Student: The target is a Roadblock/LC7 domain-containing protein from the DPANN group: MGVRQFIGNALRGFAQTVLDMDDTRVPQEHLVALQDLLARQAFNQAPSDLKELVEGLRRKHIVDSISISQTNGSLLASSTGNGASEVITASALFNYVQSEIPKSEVVLIKASPSWNMLFKYNSKIFIIKAPMHLTTIELRAISNEVEEFLIRAKKEADAPAKG

The starting design is an 88-residue minibinder: MKIIIIIEFSSENFPLVDDNQLTIVITEDGDLYAALDYIFRDLDDEEGSYFKEGESKLKLKSFEEVDEFLENNSSLSDEELKELIKSQ

The two are predicted to dock like this:
Amino acid sequence: MGVRQFIGNALRGFAQTVLDMDDTRVPQEHLVALQDLLARQAFNQAPSDLKELVEGLRRKHIVDSISISQTNGSLLASSTGNGASEVITASALFNYVQSEIPKSEVVLIKASPSWNMLFKYNSKIFIIKAPMHLTTIELRAISNEVEEFLIRAKKEADAPAKG
Amino acid sequence: MKIIIIIEFSSENFPLVDDNQLTIVITEDGDLYAALDYIFRDLDDEEGSYFKEGESKLKLKSFEEVDEFLENNSSLSDEELKELIKSQ
Repeated sequence: MGVRQFIGNALRGFAQTVLDMDDTRVPQEHLVALQDLLARQAFNQAPSDLKELVEGLRRKHIVDSISISQTNGSLLASSTGNGASEVITASALFNYVQSEIPKSEVVLIKASPSWNMLFKYNSKIFIIKAPMHLTTIELRAISNEVEEFLIRAKKEADAPAKG
Repeated sequence: MKIIIIIEFSSENFPLVDDNQLTIVITEDGDLYAALDYIFRDLDDEEGSYFKEGESKLKLKSFEEVDEFLENNSSLSDEELKELIKSQ
């Protein structure tokens, strides 16, 4: 009873923080420092043109935004300027839900005027905002395109540079 | 009750698409329900944030009970899940 109320209030607080991402009051200096620390602990580094791919996927799938983080909340790419704050909060919420319900695949939060769809694929957390609930097929299409791009980018980075 | 979080599960694969997916729903009061997700909730209407009349749902008491429900019914088809939730 009281424990359930407390957990529900915590989850509502996380959900509300995700809903307020565009109007965050967190000092930018703290966000930059936190993201820098998280990036140094991350297993993967984002290729420089991943942001361009993500912006293209946003347009292709007609969504409001796409942000991608590693599981620890470090930003990989975002189609928005507030991606650093968004991914910290959203990844924390997703990780908490998955810790309580390990089989969780997608976490949906109704955010006026849109849905926030959070899911994990290949050690990355995707945060997609859209006016419509995307199907799992479409969510997978987005994550597969990102993964295929990262695979190709790694192959090119590992290719011999000598002439 | 107002719905704030919906948790979706694809059985073993993320690519499954059907009209009725099992979800765990968390309300603003922290109540937990197993419910069938109708893929096309109305996003422009606050009614999409509430259970509709006649919507099948099963109240669960804790996250542990959620895990037990999912484990015990992990091999059920969508139709079997519908019948289980409706029978409760």

Where do they meet?

Tutor: The binder's first strand pairs with the target strand around Glu105 to Leu108, through the backbones of binder Ile6 and Glu8. Its first helix rests against target Glu100 and Ile101. All structures and binding changes here are computed predictions, not measurements.

Student: Taking that design as the reference, what does I7L/L43F do? Binder Ile7, on the first strand, touches target Val97 and Ser104, and loop residue Leu43 touches target Trp115.

Tutor: It is predicted to destabilize the complex severely, and no reliable pose emerges. Leucine may fit the strand less well than beta-branched isoleucine, or phenylalanine may be too bulky.

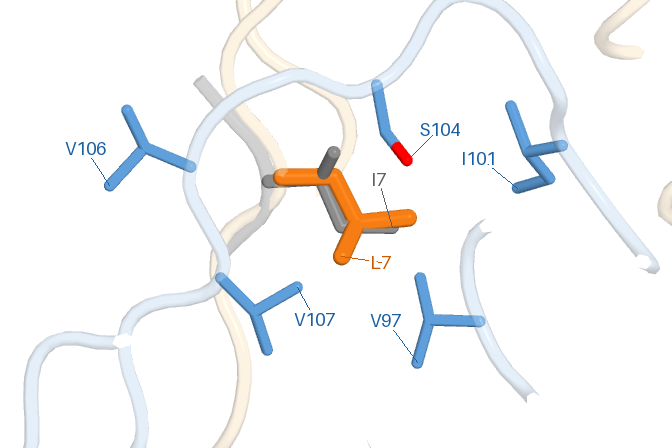
I7L near target Val97 and Ser104, with the old side chain gray, the new one orange and target residues blue. Each close-up shows one of several predicted models, with close polar atoms joined by dashes; the text follows the consensus of the predictions, so the two can differ.

Student: And F51L? Binder Phe51 lies in a loop with no lasting target contact.

Tutor: The predicted effect is negative. Leucine makes no lasting contact either, so the interface doesn't explain it.

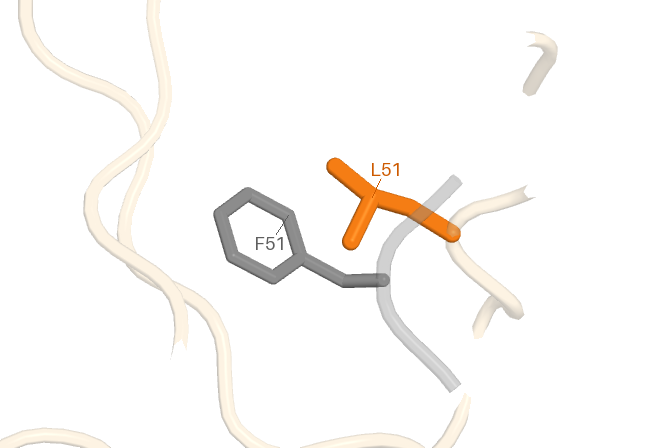
F51L, with no target residue close enough to show.

Student: F9Y/V66Y changes binder Phe9, on the first strand against target Ile101, Lys103 and Ser104, and binder Val66, on the first helix against Ile101.

Tutor: This variant is far less likely to bind, by the model. In a shifted pose, Tyr9 loses target Ser104 and Tyr66 has no steady partner, although the binder's N-terminal end gains contacts. The larger side chains may not fit.

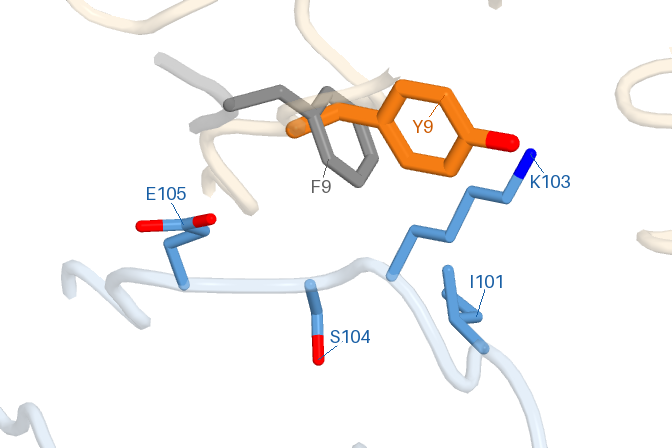
F9Y beside target Ile101, Lys103 and Ser104.

Student: What about F9W alone, facing those same three target residues?

Tutor: It is predicted to impair binding greatly. Trp9 keeps only target Lys103. The binder moves, forming contacts elsewhere but losing the hydrogen bond from its Glu8 to target His133. The indole is probably too large here.

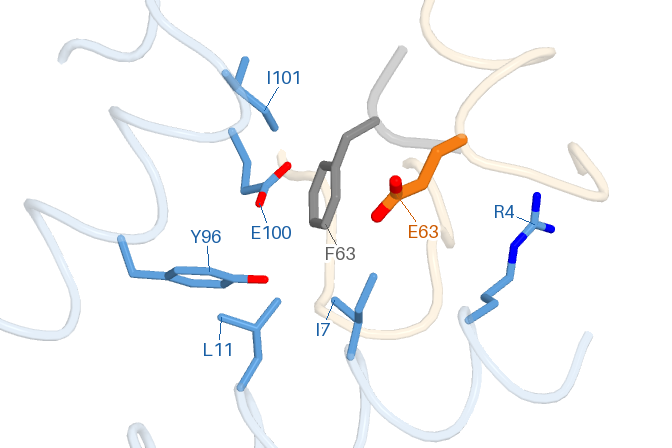
F9W beside target Ile101, Lys103 and Ser104.

Student: Next?Tutor: One correction to the order: P15R/F63E comes before F9W, and the close-up labelled F9W above actually shows F63E, laid onto the reference pose near target Tyr96, Glu100 and Ile101. Binder Pro15 is a loop residue without steady contacts, while helix residue Phe63 rests on target Glu100 and Ile101. The predicted effect of P15R/F63E is strongly negative, with no dependable pose. Plausibly, glutamate removes nonpolar packing and repels target Glu100, though losing proline could also matter. Neither this variant nor F9W replaces the reference.

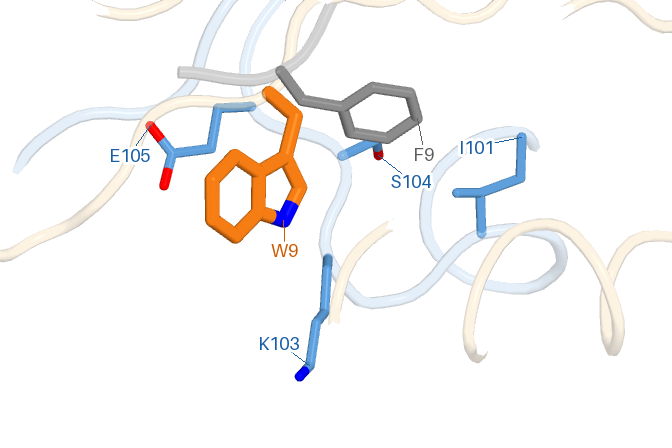
F9W with target Ile101, Lys103, Ser104 and Glu105.

Student: How does F63H fare, replacing the ring that lies on target Glu100 and Ile101?

Tutor: The predicted effect is probably negative. The pose changes, and His63 hydrogen-bonds to target Glu100 and touches target Ile7. That may not repay the lost packing on Ile101.

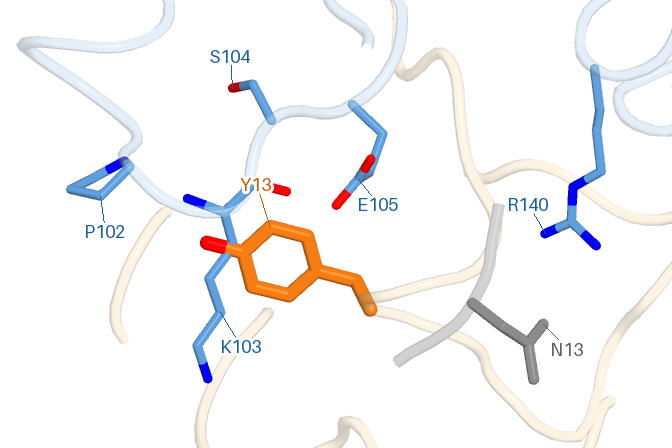
N13Y, from the variant N13Y/D31W, overlaid on the reference pose near target Pro102 and Lys103.

Student: And N13Y/D31W, which precedes F63H? Binder Asn13, in a loop, has no steady contact, and Asp31, on the third strand, grazes target Arg4.

Tutor: It is predicted to destabilize the complex greatly, and the binder cannot be placed reliably. Either aromatic might crowd its surroundings. Like F63H, it is not kept.

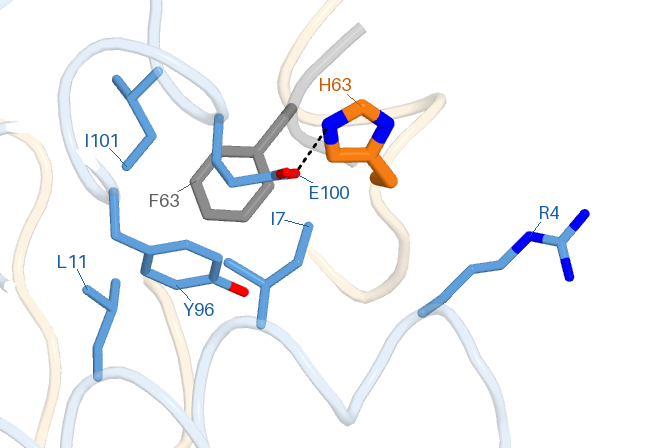
F63H near target Ile7, Glu100 and Ile101.

Student: L60R changes a binder loop leucine with no regular target partner.

Tutor: Binding becomes far less likely, by the model, and no pose is trustworthy. Arginine might repel nearby target Arg4 or disturb the binder's fold.

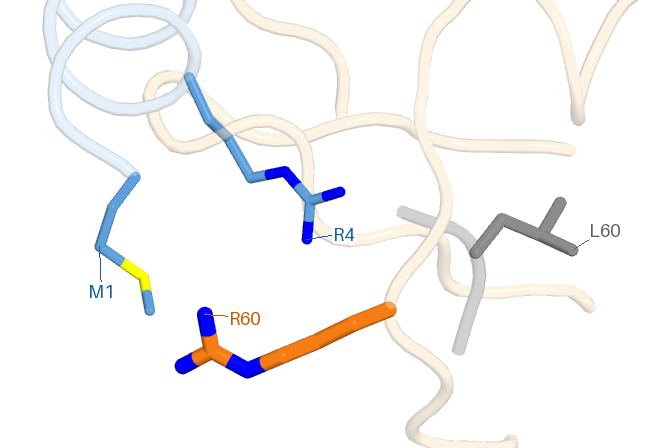
L60R overlaid on the reference pose near target Met1 and Arg4.

Student: What of F9I/D67N? Binder Phe9 touches target Ile101, Lys103 and Ser104, and helix residue Asp67 brushes target Glu100 to Pro102.

Tutor: It is predicted to improve binding and becomes the reference. Ile9 touches target Lys103, Asn67 hydrogen-bonds to target Glu100's backbone, and binder Ser10 gains a backbone bond with Lys103. Isoleucine may help extend the strand pairing, while asparagine removes a negative charge near a glutamate. Neither can be credited alone.

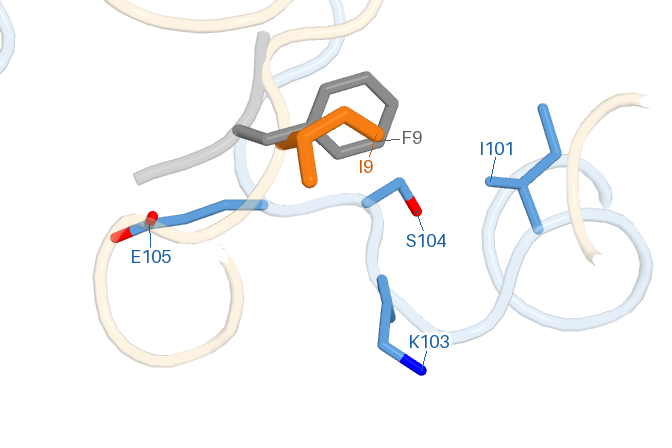
F9I beside target Ile101, Lys103 and Ser104.

Student: And I7L/I9Q? Binder Ile7 sits on target Val97 and Ser104, and Ile9 on target Lys103.

Tutor: The predicted effect is sharply negative. The binder shifts, both residues only skim the target around Lys110, and binder Glu8 loses its backbone bond to target Glu105. Removing these beta-branched residues may loosen the pairing.

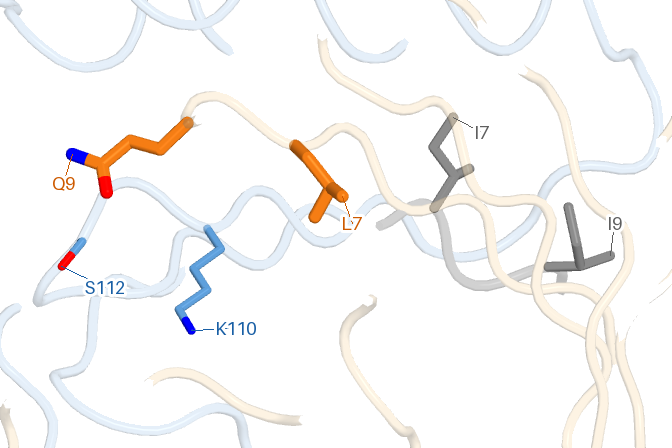
I7L/I9Q near target Lys110 and Ser112, with the old binder laid onto the new pose.

Student: E28F replaces a binder loop glutamate that lightly touches target Asn9 and Arg12.

Tutor: It is predicted to impair binding severely, leaving no credible pose. An attraction to target Arg12 may be lost.

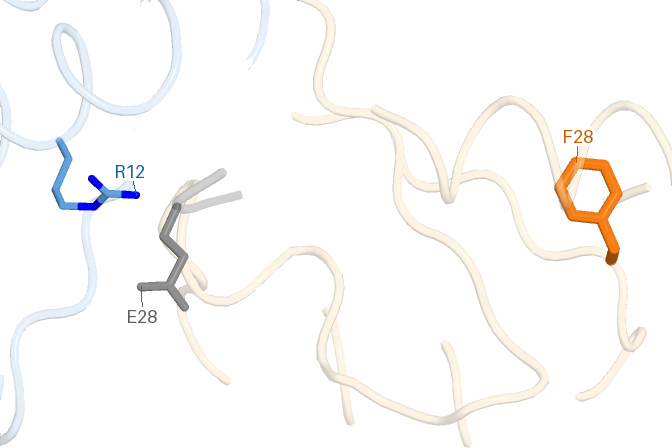
E28F overlaid on the reference pose near target Arg12.

Student: What about N13A? Binder Asn13 now rests on target Lys103.

Tutor: This mutation is predicted to stabilize the complex and joins the reference. Ala13 still touches Lys103, so the contacts don't explain the gain. Perhaps a methyl group is easier to bury than an amide.

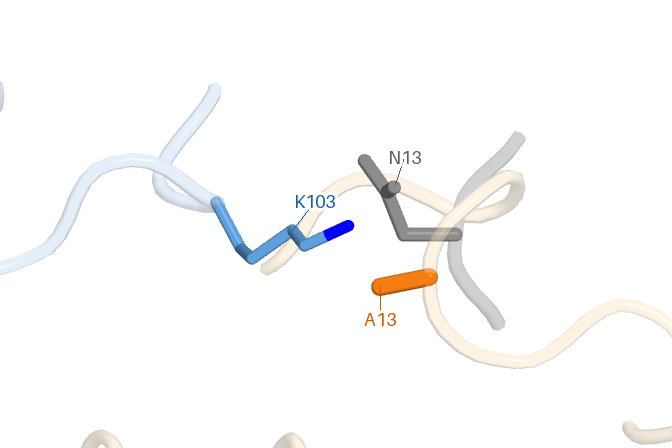
N13A beside target Lys103.

Student: And S10H? Binder Ser10 shares a backbone hydrogen bond with target Lys103 and touches target Glu105.

Tutor: The variant is less likely to bind, by the model. His10 keeps the backbone bond and hydrogen-bonds to Glu105, but the pose moves and binder Ala13 leaves Lys103. The ring's bulk may cost more than its bond earns.

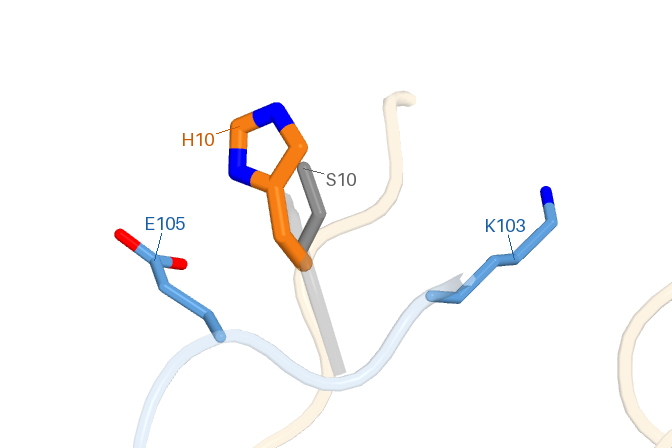
S10H beside target Lys103 and Glu105.

Student: V25G/K52D alters the binder's second strand and a loop, at positions without persistent target contacts.

Tutor: The predicted effect is about neutral, and the reference stays. Neither new residue engages the target, which may be why.

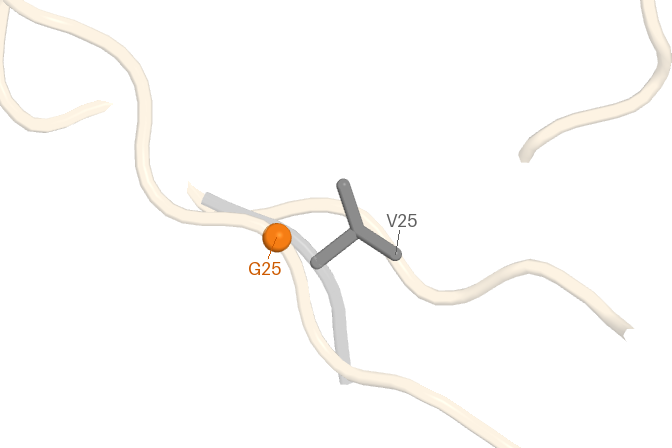
V25G, with no target residue close enough to show.

Student: How about L43F/V66Y? Binder Leu43 now lies against target Trp115, Met132 and His133, and Val66 against target Ile101.

Tutor: It is predicted to destabilize the complex heavily. Tyr66 still reaches Ile101, but Phe43 loses its partners, and the binder's first strand finds new contacts in an altered pose. Both mutations also appear in earlier poor variants, suggesting limited room, though neither is tested alone.

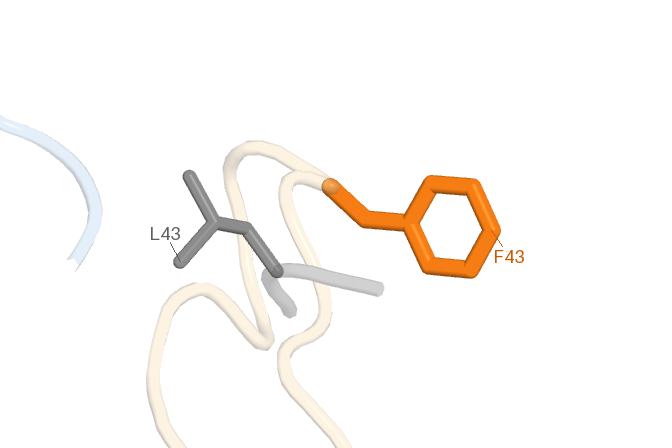
L43F, with the old binder laid onto the new pose and no target residue close enough to show.

Student: I7G/E46P changes binder Ile7, on target Val97 and Ser104, and loop residue Glu46, which has no steady contact.

Tutor: The predicted effect is very negative, without a reliable pose. Glycine presumably removes packing and loosens the strand, and proline could distort the loop.

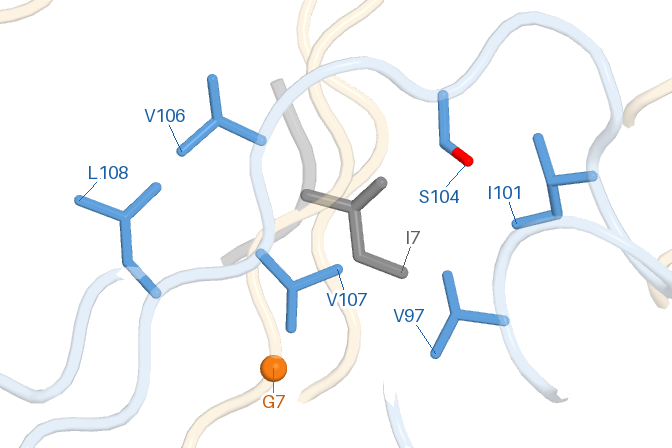
I7G overlaid on the reference pose near target Val97, Ser104 and Val106.

Student: And I7K/G30Q? Binder Ile7 has those same partners, while Gly30, on the third strand, has no consistent one.

Tutor: This variant is much less likely to bind, by the model, and its placement is uncertain. Lysine may bury a charge beside target Val97, though Gln30 could also disrupt the binder's fold.

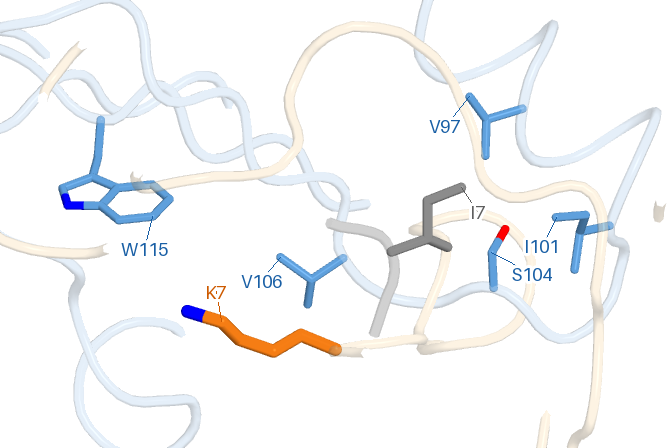
I7K overlaid on the reference pose near target Val97, Ile101 and Ser104.

Student: Which design is best overall?

Tutor: F9I/N13A/D67N, which is predicted to bind far better than the start: MKIIIIIEISSEAFPLVDDNQLTIVITEDGDLYAALDYIFRDLDDEEGSYFKEGESKLKLKSFEEVNEFLENNSSLSDEELKELIKSQ

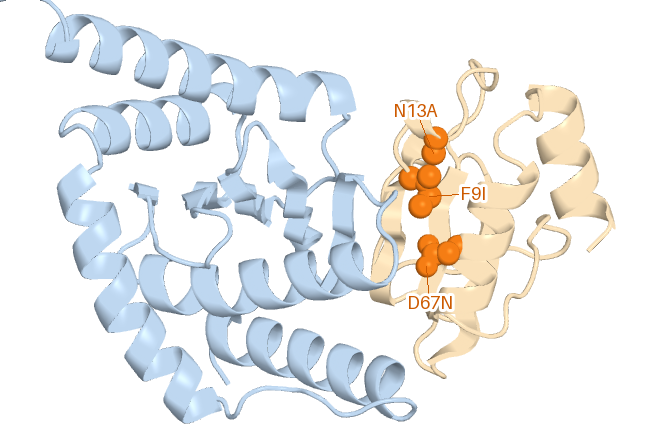
The final complex, with the target pale blue, the binder pale orange and the changed side chains as orange spheres.

Student: So what does this target want from a binder?

Tutor: The predictions favor backbone pairing from binder Ile6, Glu8 and Ser10 along target Lys103 to Leu108, with Glu8's side chain hydrogen-bonding to target His133 and Thr136. Nonpolar packing surrounds it: binder Ile7 on target Val97, binder Ile6 and Leu43 on target Trp115, and binder Phe63 and Val66 on target Ile101. Near target Lys103 they favor compact binder residues, namely Ile9, Ser10 and Ala13, alongside a neutral hydrogen-bond donor at position 67.

They argue against larger aromatics at binder positions 9, 43 and 66, polar residues at 63, and replacing Ile7, although much of that evidence comes from paired mutations. Binder Glu28, Phe51 and Leu60 also look worth keeping, despite little or no target contact.